Researcher: The target is a DUF1400 domain-containing protein from Neosynechococcus sphagnicola.

Target sequence: MTLGLSASMMTVMVGSLTAPAMAASRISFWYGPFQQSVSTSSLRQYVQTQQASSDVSGLLRFMKPQDREGLVNVLKVSLPIDVVTVSRLLNSPAGDQLLNKLSPMFIRRDQAGVVALRGAIVLASSSKNGLGILSILEAYPAREVNISIPEILSLTKNGGFEGLMGSFLK

Starting minibinder: NEKKLKKLLKKAMKSKDVDKADKLFEEAIDLVKNDDDDDDEEEEDEKLLVLIIIRFLRKVYFQEMKSKNQ

Folding the sequences together gives this model.
């Protein structure tokens, strides 16, 4: 049974569409009570063609022009790492440490943040586009990915990212 | 090594000279690879994760330099 919607898909697989999509179709960025949302497909289109749909344009209005170009450049990057290696690393103690540091960026009402992120990264590593930020978001097991801007800033500004790398080097 | 690695990567990411940045990234990679006092499997996984992150940062840097030259 094929899980998915495609214009060319046979309708015999209609029953598989009753479950919530396990791949994210929408990304919501939160800064306190403020929210901006884009679809994952709109964001990929913007990265690939530099054509911004209305939802992406709404997001970009909060960004300086140089940051808009920086966003595209970061989202274009992918790593060609085989899924077996990614899975082994993310299930190692070092991988758990990494996932625990990254999972707070993803707002959830449950305590499955590490498990969800591990699954998303492993799935993204086998995607056609390779392991990258977009493919991770597209593979995230929720219809909507809710991302906390303050948590991202905490990771980047206060030595969080450098502390993360340093903890692996001891 | 943590502080040295952080300094190398910060300097590389901010450099406007592609050749200097590339040398700084290679120096960072060598720093991680040459830290081999322990042979246990857990430390090798830590090193591999750090190397993956460095290579991601390197790709981001060169992607940004490529876009500026257009």
């Amino acid at each position: 049974m094929t899980l998915g919607l495609s214009a060319s898909m046979m309708t015999v697989m209609v029953g598989s569409l009753t479950a919530p999509a396990m791949a994210a179709s929408r990304i919501s960025f939160w800064y306190g009570p403020f929210q901006q949302s884009v679809s994952t497909s709109s964001l990929r289109q913007y990265v690939q063609t530099q054509q911004a749909s209305s939802d992406v344009s709404g997001l970009l209005r909060f960004m300086k022009p140089q940051d808009r170009e920086g966003l595209v450049n970061v989202l274009k990057v992918s790593l060609p790492i085989d899924v077996v290696t990614v899975s082994r690393l993310l299930n190692s103690p070092a991988g758990d440490q990494l996932l625990n540091k990254l999972s707070p960026m993803f707002i959830r009402r449950d305590q499955a943040g590490v498990v969800a992120l591990r699954g998303a990264i492993v799935l993204a590593s086998s995607s056609k586009n390779g392991l990258g930020i977009l493919s991770i978001l597209e593979a995230y097991p929720a219809r909507e990915v809710n991302i906390s801007i303050p948590e991202i800033l905490s990771l980047t500004k206060n030595g969080g990212f450098e502390g993360l790398m340093g903890s692996f080097l001891k | 090594n943590e502080k040295k690695l952080k300094k190398l990567l910060k300097k590389a990411m901010k450099s406007k000279d592609v050749d200097k940045a590339d040398k700084l990234f290679e120096e960072a990679i060598d720093l991680v690879k040459n830290d081999d006092d322990d042979d246990d499997e857990e430390e090798e996984d830590e090193k591999l994760l750090v190397l993956i992150i460095i290579r991601f940062l390197r790709k981001v840097y060169f992607q940004e330099m490529k876009s500026k030259n257009q």

Modeller: Every structure and binding outcome discussed here is a computational prediction, not a measurement.

Researcher: The first trial puts leucine in place of Glu44, in the binder's third helix. What happens?

Modeller: Predicted affinity falls, so the starting design remains the template, our best so far. Neither side chain steadily touches the target, but the binder shifts and its first helix loses contacts with target Glu162, Gly166 and Leu169.

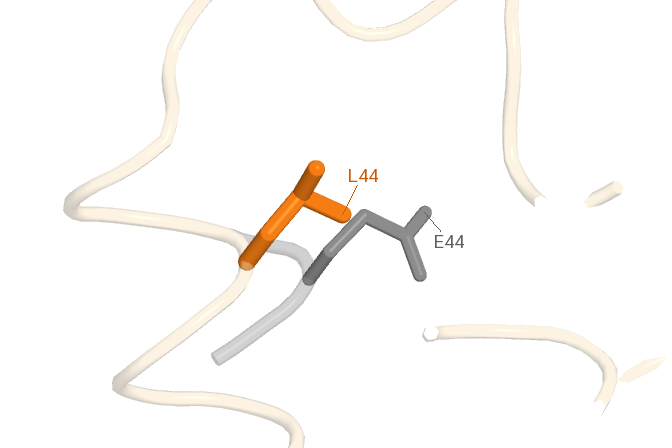
Leucine (orange) in place of Glu44 (gray), with no target residue (blue in other close-ups) near enough to draw. The close-ups each come from a single predicted structure, whose polar contacts are dashed; a bond that most other predictions lack is treated as absent in the text.

Researcher: And glutamate in place of neighbouring Asp45?

Modeller: The predicted effect is negative. Both acids form a salt bridge with target Arg88 and lie against its Leu89 and Ser92, so the contacts don't explain the loss.

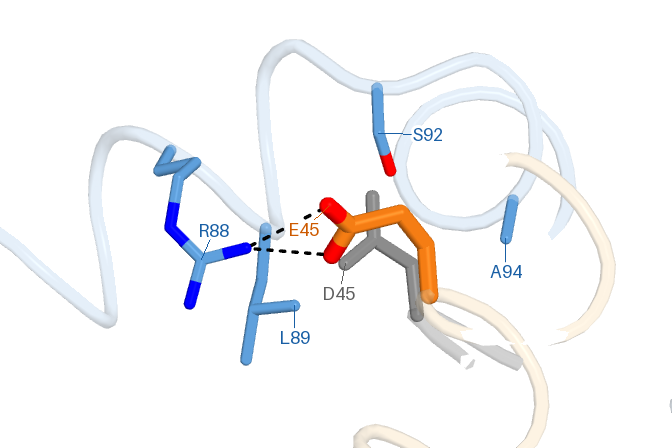
Glutamate in place of Asp45, with target Arg88, Leu89 and Ser92.

Researcher: What about glutamine in place of Asp45, isoleucine in place of Leu48 and lysine in place of Gln63, along that helix?

Modeller: Predicted affinity falls sharply, and the binder cannot be placed reliably. The original residues touch target Arg88, Leu89 and Asn73, among others. Removing Asp45's salt bridge may contribute, but the mutations aren't separated.

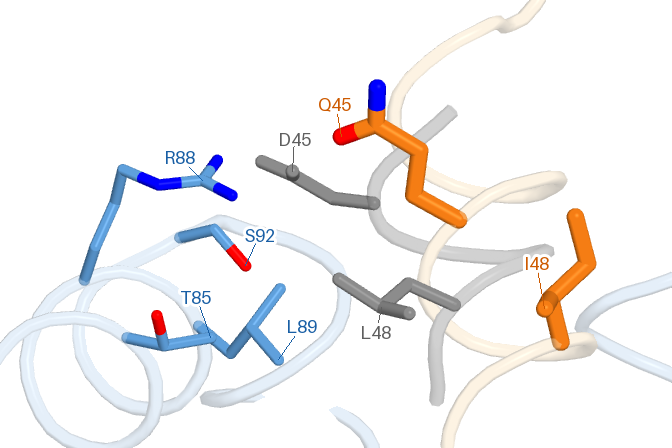
Glutamine in place of Asp45 and isoleucine in place of Leu48, overlaid on the template's pose beside target Arg88 and Leu89.

Researcher: Glutamate in place of Lys33, in the binder's second helix?

Modeller: This is predicted to be advantageous and becomes the template. Neither residue has a lasting target contact, and binder Val60 loses touch with target Val74. The contacts leave the gain unexplained.

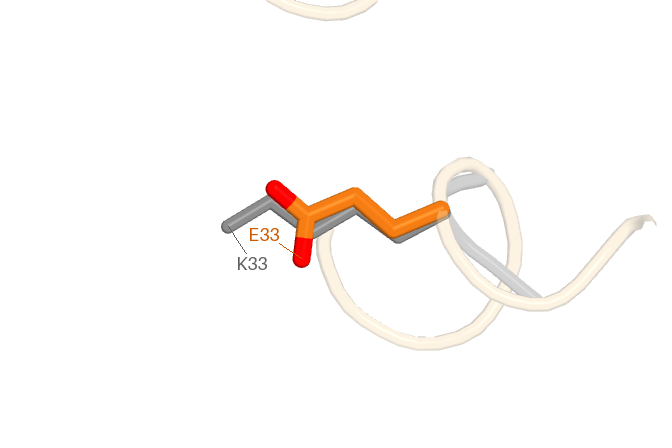
Glutamate in place of Lys33, with no target residue nearby.

Researcher: Back in the third helix, arginine in place of Glu42 with isoleucine in place of Glu46?

Modeller: Predicted affinity falls. The glutamates rest against target Pro93 and Phe168, respectively, while their replacements only graze the surface, suggesting a looser fit.

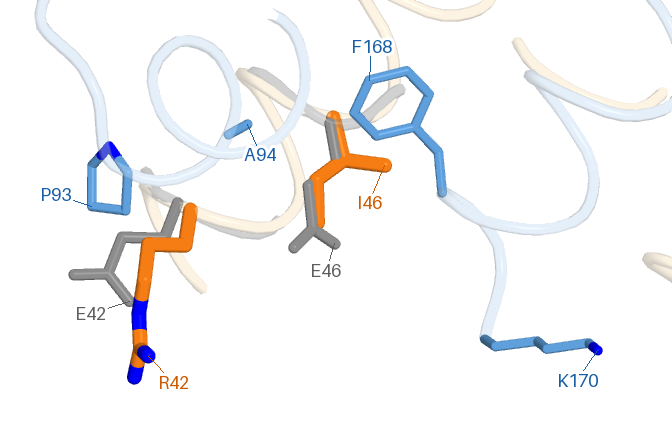
Arginine in place of Glu42 and isoleucine in place of Glu46, with target Pro93, Ala94 and Phe168.

Researcher: Valine in place of Glu42, proline in place of Glu64 and glycine in place of Ser67?

Modeller: Together they are predicted to be very damaging. These positions lose their contact with target Pro93 and hydrogen bonds to target Glu69 and Asn73. Proline and glycine may also destabilize the end of the third helix.

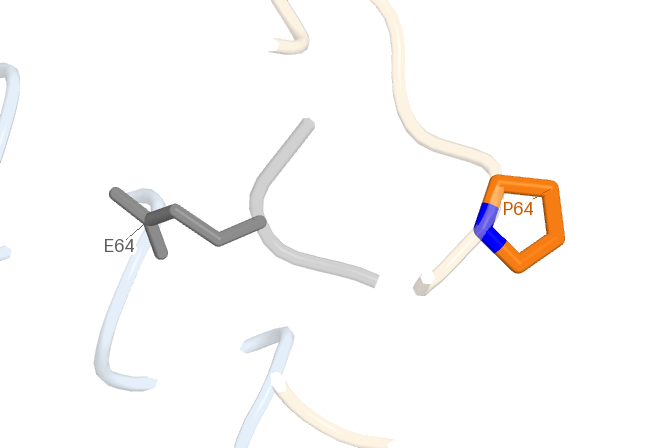
Proline in place of Glu64, with the old binder overlaid on the new pose and no target residue nearby.

Researcher: How does aspartate in place of Leu49 fare?

Modeller: The predicted effect is strongly negative, with no dependable binding arrangement. This third-helix leucine nestles against target Leu89 and Ala94, a nonpolar patch where burying a charge is probably costly.

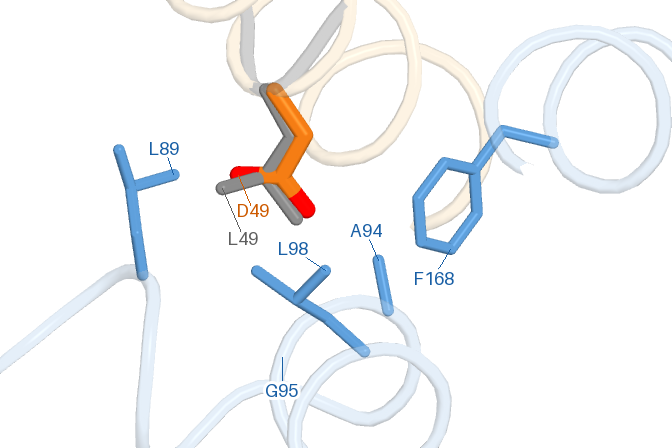
Aspartate in place of Leu49, overlaid on the template's pose beside target Leu89, Ala94 and Leu98.

Researcher: Isoleucine in place of Glu64?

Modeller: It is predicted to be tolerated, with no clear gain, so the template stays. A hydrogen bond to target Asn73 gives way to nonpolar contact with target Val74. Other contacts also rearrange, and gains and losses may cancel.

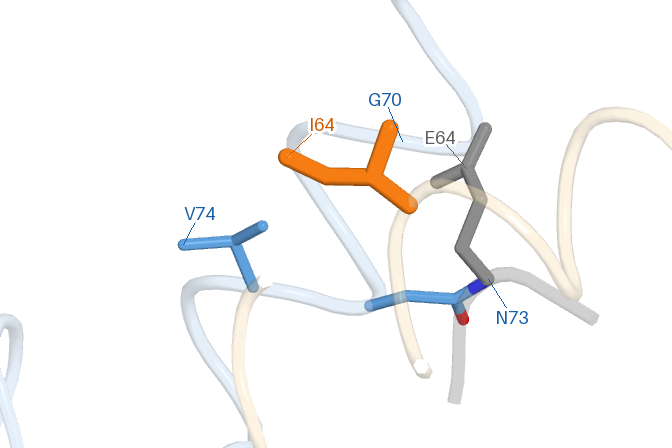
Isoleucine in place of Glu64, with target Gly70, Asn73 and Val74.

Researcher: What of glutamate in place of Leu48 and methionine in place of Val50, both in the third helix?

Modeller: Predicted affinity rises, and both enter the template. Glu48 keeps the contact with target Leu89 and adds a salt bridge to target Arg88. Where valine touches target Phe168, the longer methionine also reaches Met165 and Leu169. Either mutation, or both, could be responsible.

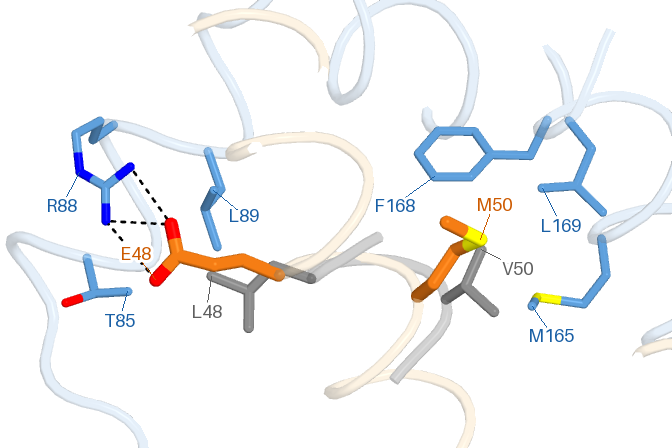
Glutamate in place of Leu48 and methionine in place of Val50, with target Arg88, Leu89, Met165, Phe168 and Leu169.

Researcher: Isoleucine in place of Glu2, in the binder's first helix?

Modeller: Predicted affinity holds about level, and the template is unchanged. Either side chain leans on target Leu169.

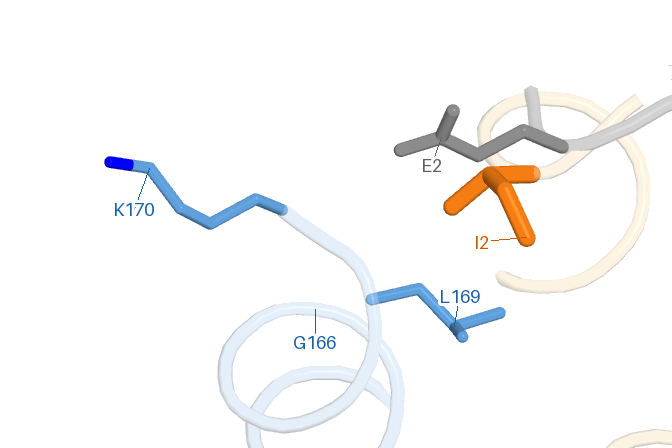
Isoleucine in place of Glu2, with target Gly166, Leu169 and Lys170.

Researcher: Asparagine in place of both Val60, in the third helix, and Gln70, at the binder's tail?

Modeller: The pair is predicted to be severely damaging, leaving the binder's placement uncertain. In the template, Val60 touches target Val77 while Gln70 has no steady partner, so losing the nonpolar valine is the likelier cause.

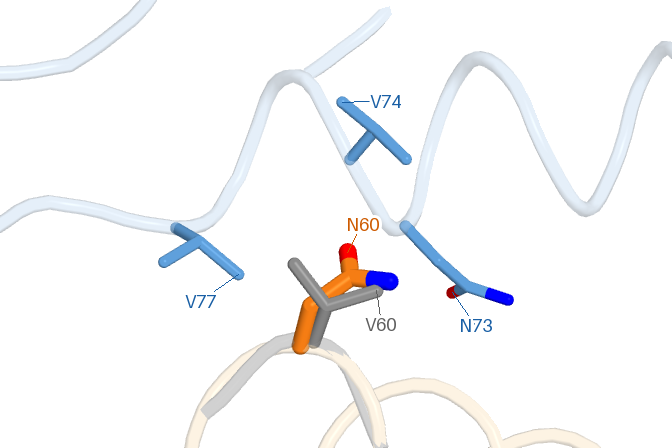
Asparagine in place of Val60, overlaid on the template's pose beside target Asn73, Val74 and Val77.

Researcher: And valine in place of Glu2?

Modeller: The predicted effect is neutral, so Glu2 stays. Valine also meets target Leu169, suggesting that this contact gains little from a nonpolar side chain.

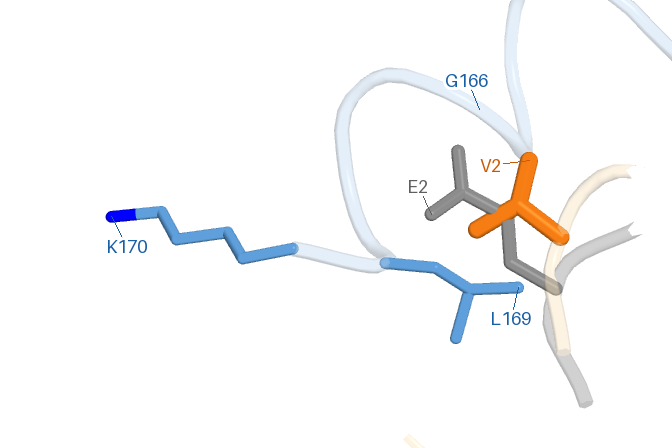
Valine in place of Glu2, with target Gly166, Leu169 and Lys170.

Researcher: Methionine in place of Lys10, asparagine in place of Glu48 and valine in place of Ile53?

Modeller: Predicted affinity falls steeply, and the binder shifts. Met10 keeps the first-helix contact with target Glu162, but Asn48 loses the salt bridge to target Arg88, and the smaller Val53 scarcely reaches target Met165. Both losses plausibly matter.

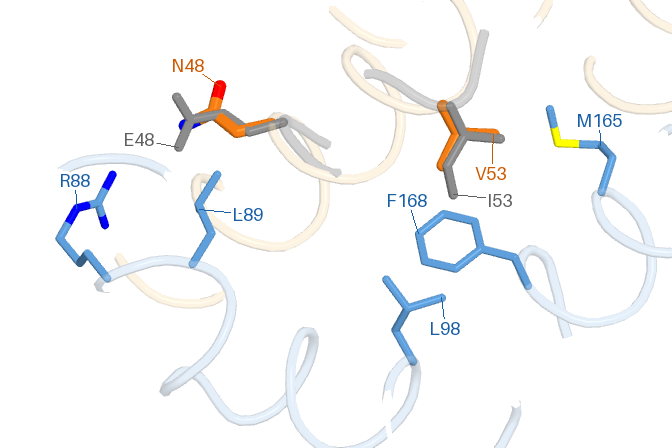
Asparagine in place of Glu48 and valine in place of Ile53, with target Arg88, Leu89 and Met165.

Researcher: Methionine in place of Leu9, threonine in place of Ile53 and isoleucine in place of Glu64?

Modeller: The predicted effect is positive, making this the template. The binder repositions, with first-helix residues 5 and 9 moving from target Met165 to Phe161. Thr53 keeps target Met165 and adds Leu164, while Ile64 trades target Asn73 for Val74. Ile64 alone is neutral on an earlier template, so the gain may come from the other mutations or the combination.

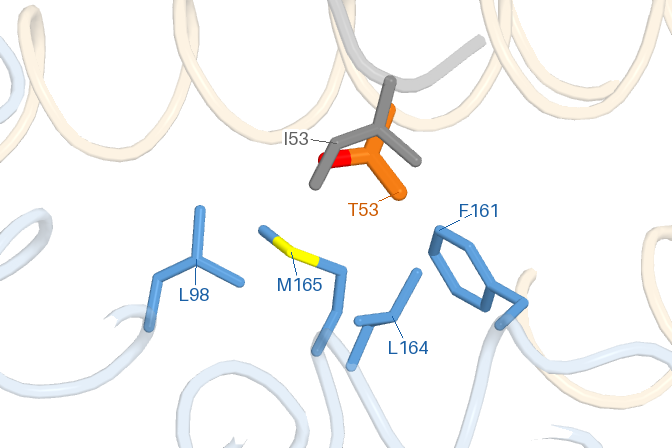
Threonine in place of Ile53, with target Phe161, Leu164 and Met165.

Researcher: Glutamine in place of Glu48 with histidine in place of Leu57, midway along the third helix?

Modeller: That is predicted to be damaging. Histidine retains leucine's contact with target Phe161 and adds hydrogen bonds to the target backbone at Gly159 and Phe161. However, uncharged Gln48 loses the salt bridge to target Arg88, which may outweigh those bonds.

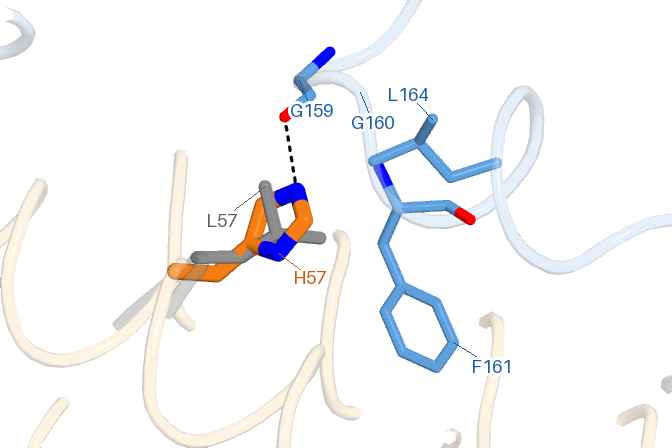
Histidine in place of Leu57, with target Gly159, Gly160 and Phe161.

Researcher: Methionine in place of Gln63, further along?

Modeller: Predicted affinity falls. Both residues touch target Asn73 and Val77, and methionine adds a backbone hydrogen bond to Asn73. The cost may lie elsewhere, as binder Lys6, Lys14 and Met50 lose packing against target Glu162, Asn158 and Phe161, respectively.

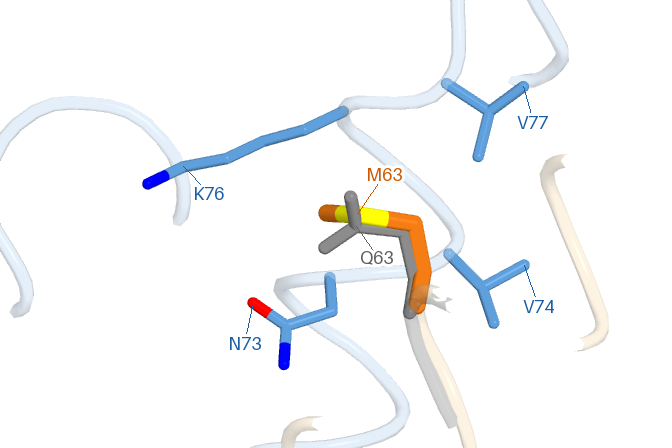
Methionine in place of Gln63, with target Asn73, Lys76 and Val77.

Researcher: Arginine in place of Ser67, near that helix's end?

Modeller: The predicted effect is negative. Serine sits against target Glu69, whereas arginine finds no steady partner despite its complementary charge. It may be too long for this spot.

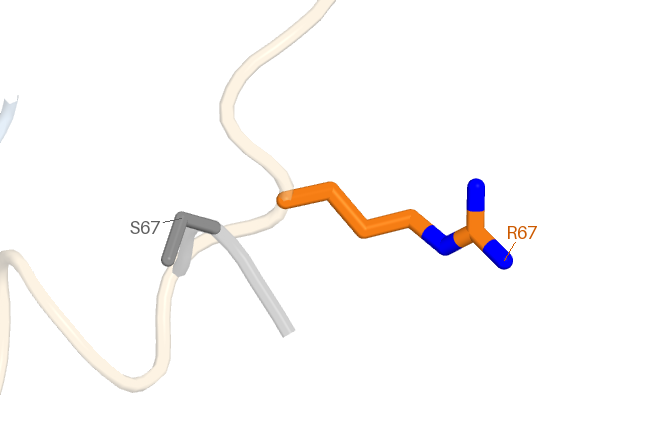
Arginine in place of Ser67, with the old binder overlaid on the new pose and no target residue nearby.

Researcher: Which design is best overall?

Modeller: The template carrying Met9, Glu33, Glu48, Met50, Thr53 and Ile64. Its predicted affinity is far above the starting design's, and its interface is modelled with confidence.

Final sequence: NEKKLKKLMKKAMKSKDVDKADKLFEEAIDLVENDDDDDDEEEEDEKELMLITIRFLRKVYFQIMKSKNQ

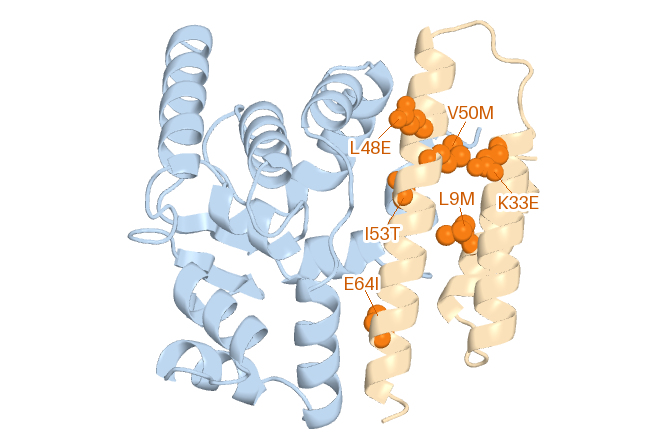
The final complex, with the target pale blue, the binder pale orange and mutated side chains as orange spheres.

Researcher: What does this target want from a binder?

Modeller: The predictions favor a mostly nonpolar face on the binder's third helix. Leu49 covers target Leu89 and Ala94, Ile52 meets target Ile81, Phe56 meets target Val77, Leu79 and Ile133, and Val60 and Ile64 cover target Val74. Binder Met50, Thr53 and Leu57, helped by Leu5 and Met9, engage the target's patch from Phe161 to Leu169. Beside this face, they favor acids for target Arg88: aspartate at binder position 45 and glutamate at 48. Several of these preferences rest only on grouped mutations or modelled contacts.

In the binder, the predictions argue against aspartate at 49, leucine at 44, methionine at 63 and arginine at 67. Less directly, they discourage neutralizing the acids at 45 and 48, making position 60 polar, or putting helix breakers near the third helix's end.